The target was the FKBP-type PPIase domain of FK506-binding protein 2 from Yarrowia lipolytica.

Its sequence: GDTVSVHYTGKLEDGTVFDSSVERGQPIQFPLGTGRVIPGWDQGILGMCVGEKRKLTIPPHLAYGKQGAGRVIPPDSTLIFTTELVSID

The starting nanobody, numbered sequentially along the chain: EVQLVESGGGLVQAGGSLRLSCAASGFTVRLYHMGWYRQAPGKQRVVVASISFRGSTDYPDSVKGRFTISRDNAKNTVYLQMNSLKPEDTAVYYCAKIQIVFRDPAHWGQGTQVTVSS

This is the structural model for those sequences.
């Protein structure tokens, strides 16, 4: 339930970068474990320490599935994230 | 707070052109994936144009060559140029800010009506 701030860079399996909070210079903030984000993030970030970096490889069923997302994420995409827990608020 | 305000919709004859605008506040459009969606009566909302945070554009085949998404970063505004309009393009058009990893990744505007008469 805690609100966390996370820096990330997201890639498709082919190496295409689809998003990066690092390039924006501003971490994403969300309440962890509440279903606000894809399940792979809720599960994969749980238990991180502040300052910890983690690589998450998220299969489609824990991401956007067969529907994908807005022509950003194709159907059945595995998503690869490098993450850093910046703070717990 | 994030706000998206679409404008530029209206009634146009088939073969005509319209330019839609999406004025954004509460975030910097250059830093995000942005898109235009449309929803025809009784149909699902579907994407018709996108521009990545790095500036790459993408279109479904149904509008490719006719629709162009662009952005003016100084005005924090996204545009959709629609040429060679057809009656099947009739829909409410929505601007969206898209942020992966949210489960609901799109934050929507209120939409603008486009009606293409034959």

The structures and outcomes here were all computed predictions, not measurements.

We begin with I100R, in the binder's CDR3. The isoleucine lay against target F18, Y64, V72 and I73, and its backbone hydrogen-bonded to target Y8. Judged against the current lead, at this point the starting design, the variant's predicted hold on the target was far looser. It could not be placed on the target with any confidence, so there were no new contacts to inspect. A long, charged side chain probably could not settle among those hydrophobic residues.

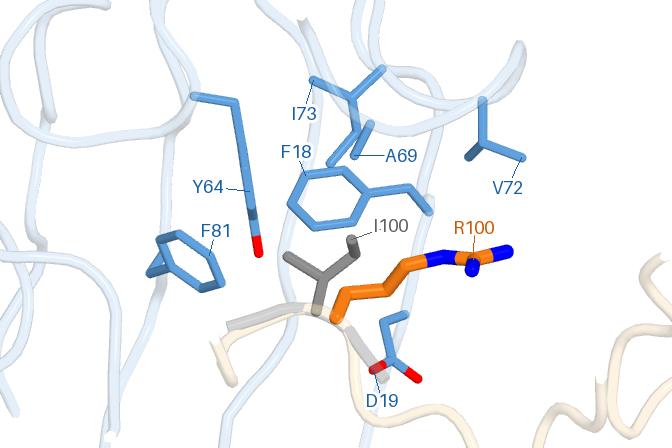
I100R beside target F18, Y64, V72 and I73, with the old side chain gray, the new one orange and the target's residues blue. Throughout, dashed lines are the polar contacts of just the one model drawn; the text goes by what most predictions agree on, which may be fewer bonds.

Next door, Q99E changed a glutamine that only grazed target Y8, D19, R24, I28 and Y64. The edit was predicted to make the binder less potent than the current lead. The glutamate rested on target I28, and binder I100 and F102 picked up contacts, while binder H33, V47 and R54 lost some. A negative charge near target D19 may have been the trouble.

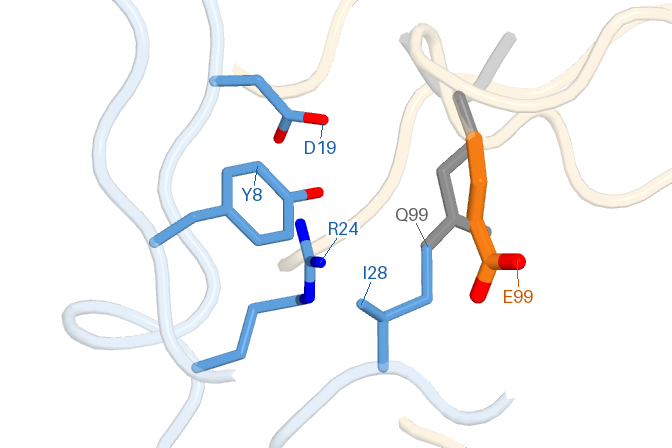
Q99E with target Y8, D19, R24 and I28.

In CDR1, L31M replaced a leucine that leaned on target R24. Built from the current lead, this variant was modelled as neither stronger nor weaker. Methionine leaned on the same arginine, which suggested that either hydrophobic side chain could do the job.

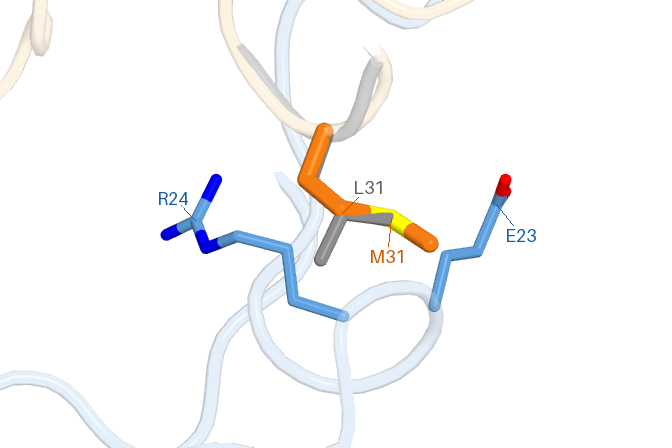
L31M near target E23 and R24.

Back in CDR3, F102V replaced a ring that sat against target I28, R36 and V37, while its backbone bonded to target Y64. The computed interaction lost a great deal of strength against the current lead. Valine kept the backbone hydrogen bond but none of the packing, presumably because it was too short to reach the surface the ring had covered.

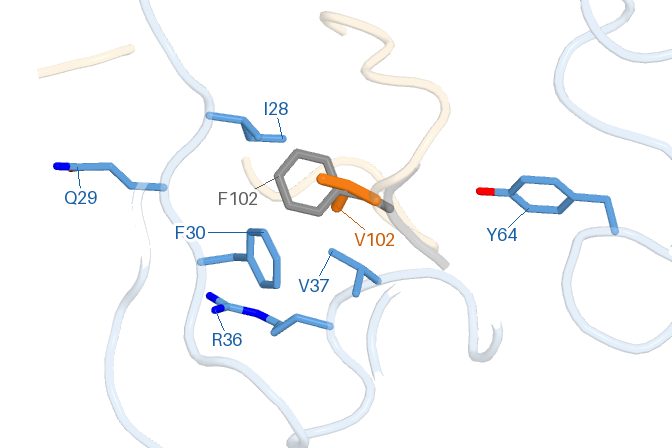
F102V among target I28, F30, R36, V37 and Y64.

With I100L, we return to the isoleucine that touched target F18, Y64, V72 and I73. Compared with the current lead, the modelled grip was far looser. Leucine still met target F18 and V72 but no longer packed against Y64 or I73, and its backbone bond moved from target Y8 to Y64. Binder F53 and R54 lost contacts too. Leucine differs from isoleucine in where it branches, so this site appeared to care about shape as well as hydrophobicity.

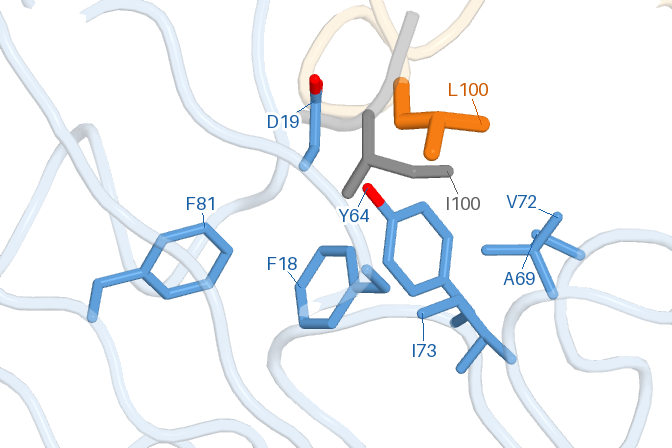
I100L among target F18, Y64, V72 and I73.

Q99D put aspartate in place of the glutamine that skimmed target Y8, D19, R24, I28 and Y64. It was expected to leave the binder far less potent than the current lead. Aspartate touched target I28, and its neighbours gained the same contacts as with glutamate. But target Y64 lost its packing with binder I100 and P105 and its hydrogen bond with binder V101. Both acids may have been repelled by target D19, with the shorter one disturbing the loop more.

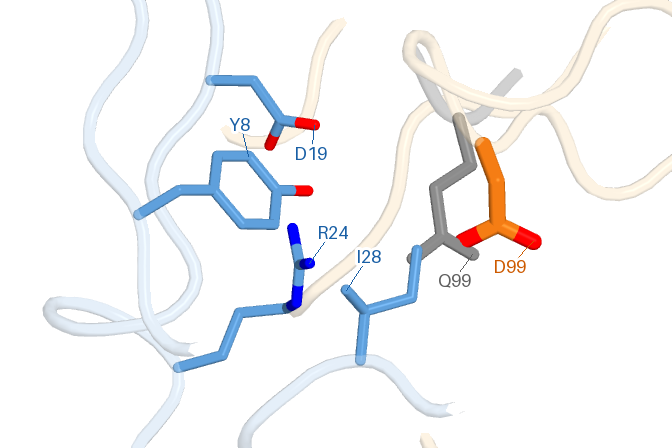
Q99D with target Y8, D19, R24 and I28.

Further along CDR3, P105Y replaced a proline that rested on target Y64. Made from the current lead, this variant was predicted to be the stronger binder, and the edit was carried forward. Tyrosine kept that contact, reached target A69 and hydrogen-bonded to the backbone of target G70. A larger ring with a polar tip probably let the binder engage more of this target loop.

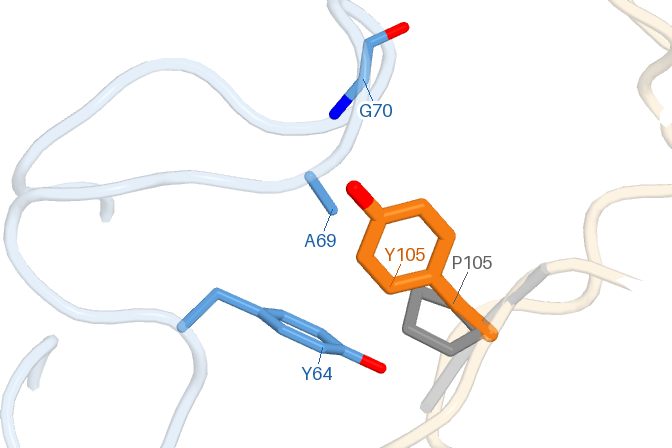
P105Y beside target Y64, A69 and G70.

I98E changed a CDR3 isoleucine that only brushed target V72. The predicted interaction lost strength against the current lead, which now carried Y105. Glutamate made only glancing contact with target G70 and V72, and binder V101 came away from target F81. The likely cost was a charge left without a partner beside a nonpolar patch.

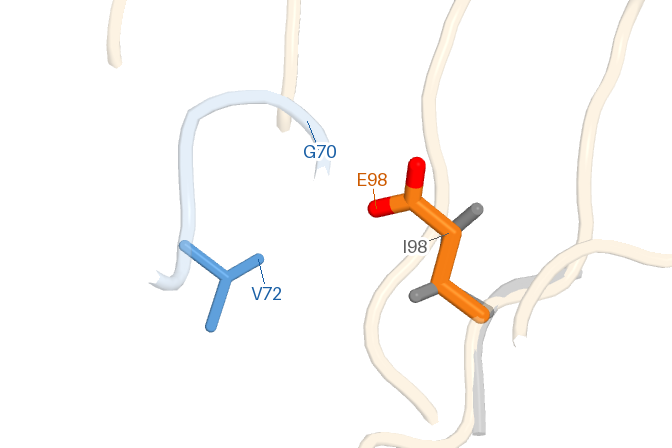
I98E near target G70 and V72.

In CDR1, Y32I replaced a tyrosine lying against target R24. Set against the current lead, the computed hold was neither firmer nor looser. Isoleucine lay against the same arginine. Binder L31 and Y105 gained contacts while binder V47 and F53 lost some, and these shifts may have cancelled out.

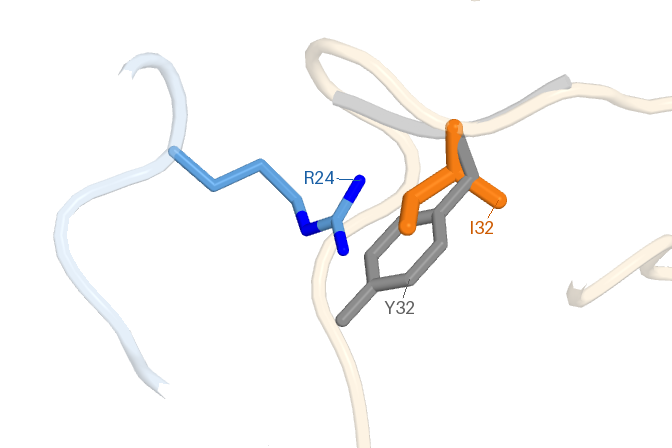
Y32I beside target R24.

In CDR2, F53V replaced a ring spread across target V17, F18, D19, S20 and E23. In the prediction, this rendered the binder less potent than the current lead. Valine scarcely reached target E23, and binder F102 lost touch with target I28, although binder Y105 gained packing with target G70. The small side chain apparently could not cover so broad a patch.

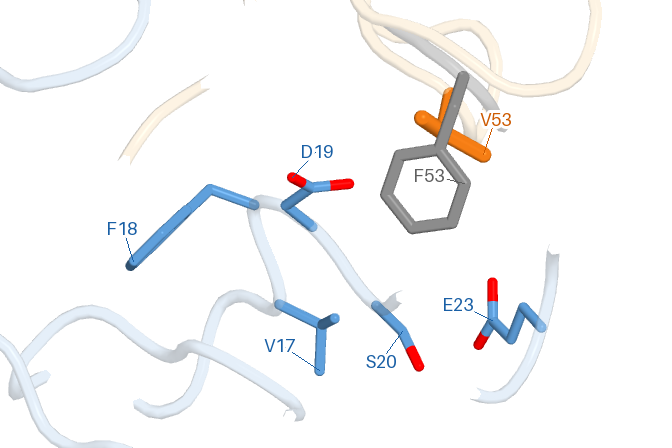
F53V with target V17, F18, D19, S20 and E23.

V101A shortened a CDR3 valine that nestled against target W41 and F81, with backbone hydrogen bonds to target I38 and Y64. Derived from the current lead, the variant was computed to be neither stronger nor weaker. Alanine kept those bonds and the W41 contact, though it no longer reached F81, and binder R103 lost its packing with target V37. The backbone may have supplied much of what mattered here.

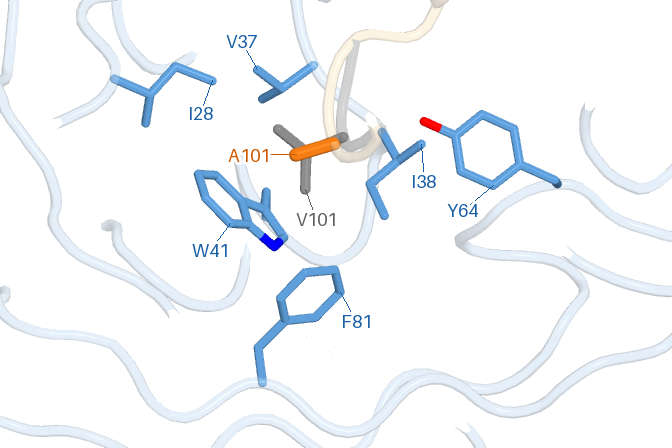
V101A among target I38, W41, Y64 and F81.

V101F enlarged that same valine, the one touching target W41 and F81. The modelled interaction lost strength relative to the current lead. Yet phenylalanine kept the valine's contacts and added target Y8 and I28, so the contacts alone did not explain the result. Since alanine was tolerated, one reasonable guess is that the ring crowded the pocket.

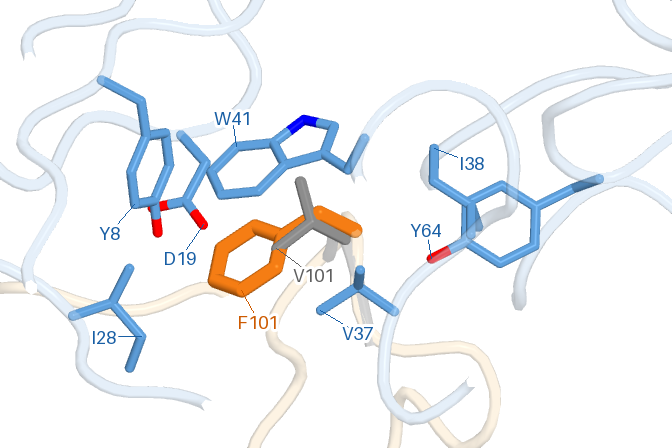
V101F among target Y8, I28, I38, W41 and Y64.

Y59E changed a CDR2 tyrosine whose backbone hydrogen-bonded to target R71. Next to the current lead, the variant's predicted hold was about as firm. Glutamate made only faint contact with that arginine, and binder F102 slipped off target R36. Opposite charges were now close together, but no salt bridge formed, which may be why nothing was gained.

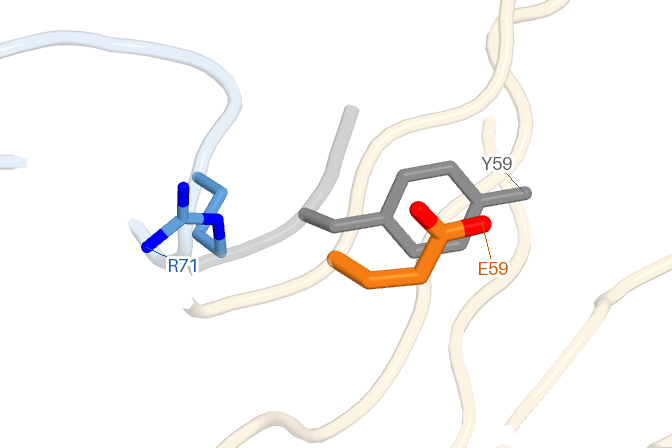
Y59E near target R71.

Also in CDR2, S50N replaced a serine that hardly reached target R71. The edit was predicted to make the binder more potent than the current lead, and it was kept alongside P105Y. Asparagine hydrogen-bonded to the backbone of target G70. Its longer amide side chain probably spanned a gap that serine could not.

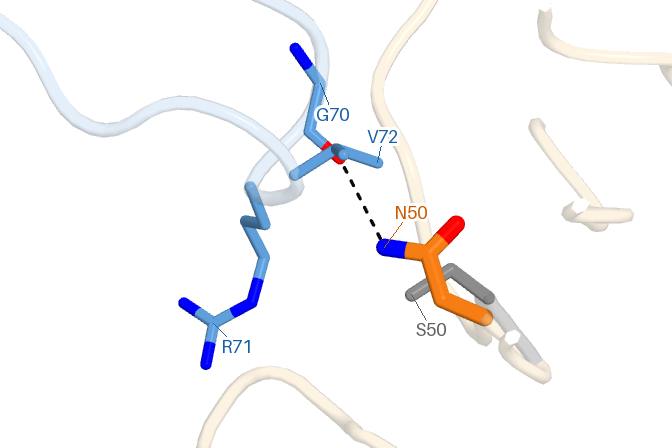
S50N beside target G70, R71 and V72.

In CDR1, H33N replaced a histidine resting on target V72. Built on the current lead, this variant was modelled as the stronger binder and took over as lead. Asparagine gave up that packing and hydrogen-bonded to the backbone of target F18. As at binder position 50, an amide paired with the target's main chain seemed to be worth more than the contact it replaced.

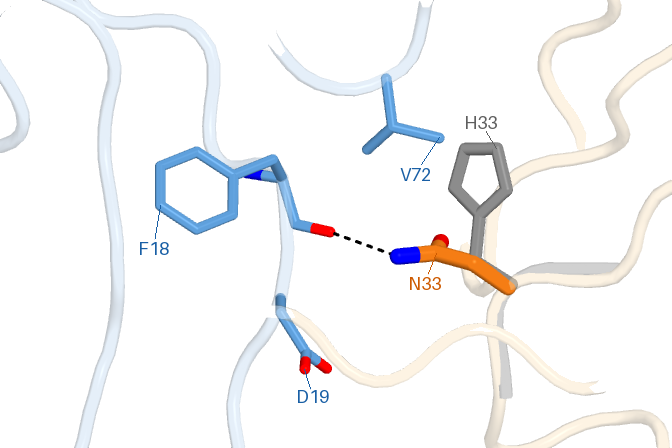
H33N with target F18, D19 and V72.

F53I revisited the ring that covered target V17, F18, D19, S20 and E23. The computed interaction weakened against the current lead, now carrying N33, N50 and Y105. Isoleucine held on to only target F18 and D19, while binder N33 gained contact with target V72. Taken with the valine result, this suggested that the patch suited a broad, flat ring better than a branched aliphatic side chain.

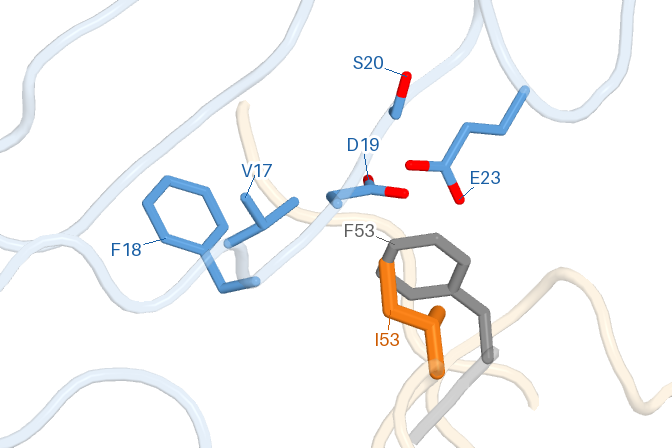
F53I with target V17, F18, D19, S20 and E23.

Y32H put histidine in place of the CDR1 tyrosine that leaned on target R24. Judged against the current lead, the expected hold was neither tighter nor looser. Histidine kept the packing and added a hydrogen bond to the arginine. That bond may have done little more than replace one with water.

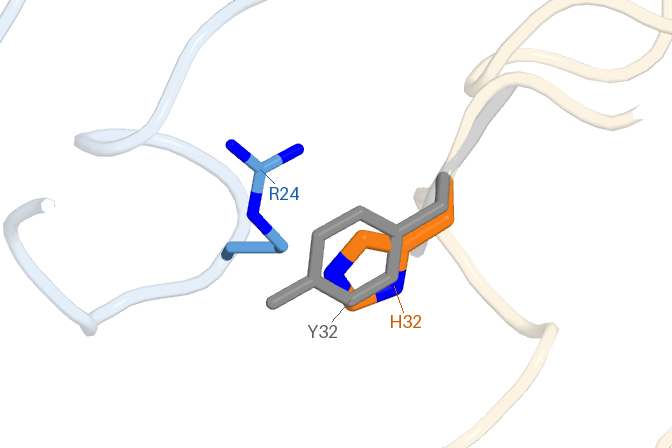
Y32H beside target R24.

Y59E then came up again in the newer background, where the tyrosine's backbone still bonded to target R71. The edit was predicted to leave the binder about as potent as the current lead. This time glutamate preserved the bond. Because the contact ran through the main chain, the choice of side chain probably mattered little.

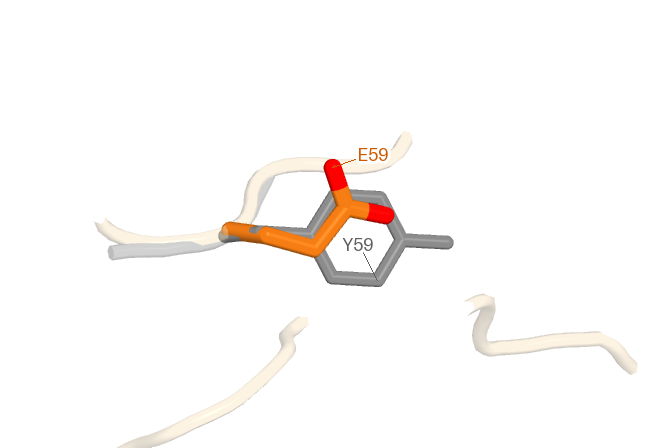
Y59E, with no target residue close enough to be drawn.

In CDR3, R103S replaced an arginine that lay along target G35, V37 and P39 and hydrogen-bonded to the backbones of target G35, R36 and V37. Made from the current lead, the variant was modelled as neither the stronger nor the weaker binder. Serine lost the packing but kept the hydrogen bonds, and the binder's own Y37 gained contact with target G70. Those bonds seemed to matter more than arginine's length or charge.

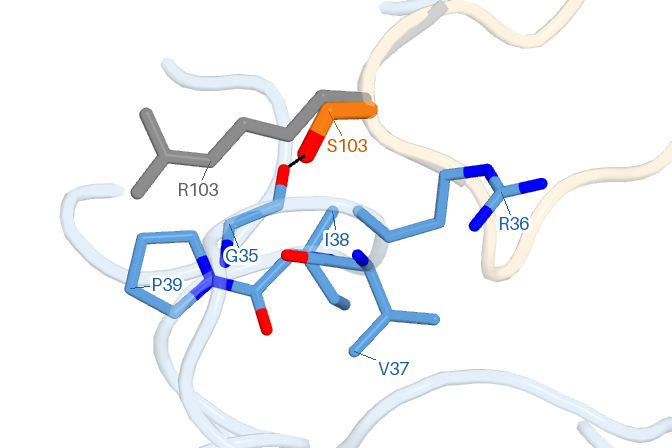
R103S along target G35, R36, V37, I38 and P39.

The best design overall therefore carried H33N, S50N and P105Y. It was predicted to bind far better than the starting nanobody, and its interface was modelled with confidence.

Its sequence: EVQLVESGGGLVQAGGSLRLSCAASGFTVRLYNMGWYRQAPGKQRVVVANISFRGSTDYPDSVKGRFTISRDNAKNTVYLQMNSLKPEDTAVYYCAKIQIVFRDYAHWGQGTQVTVSS

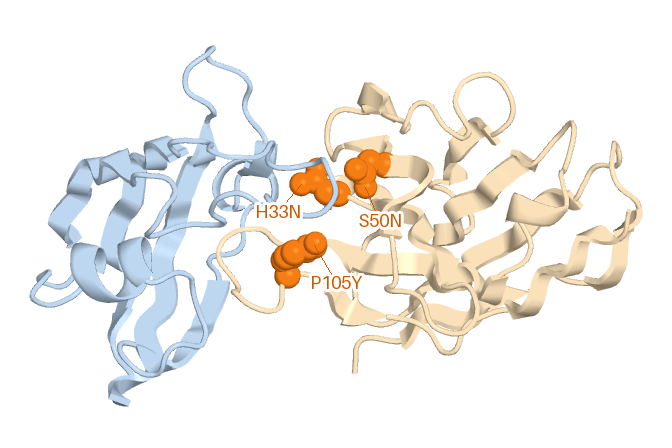
The final complex, with the target pale blue, the binder pale orange and the side chains that differ from the start as orange spheres.

So what did this target want from a binder? The predictions favored a CDR3 fitted closely to its hydrophobic pocket, with isoleucine at binder position 100, a small residue such as valine or alanine at 101, and phenylalanine at 102. In CDR2, they favored another phenylalanine, at 53, to cover the patch around target F18 and D19. Around that core, they rewarded side chains that could hydrogen-bond to the target's backbone: binder N33 to target F18, and binder N50 and Y105 to target G70.

Binder positions 31, 32, 59 and 103 tolerated the substitutions tried. The salt bridges from binder R54 to target E23 and from binder D58 to target R71 appeared in both the starting and final designs, but their worth was never tested. The predictions argued against acids at binder positions 98 and 99, arginine or even leucine at 100, a bulky ring at 101, and smaller branched side chains at 53 and 102. What they favored was keeping the shape of the hydrophobic core and adding well-placed hydrogen bonds around it.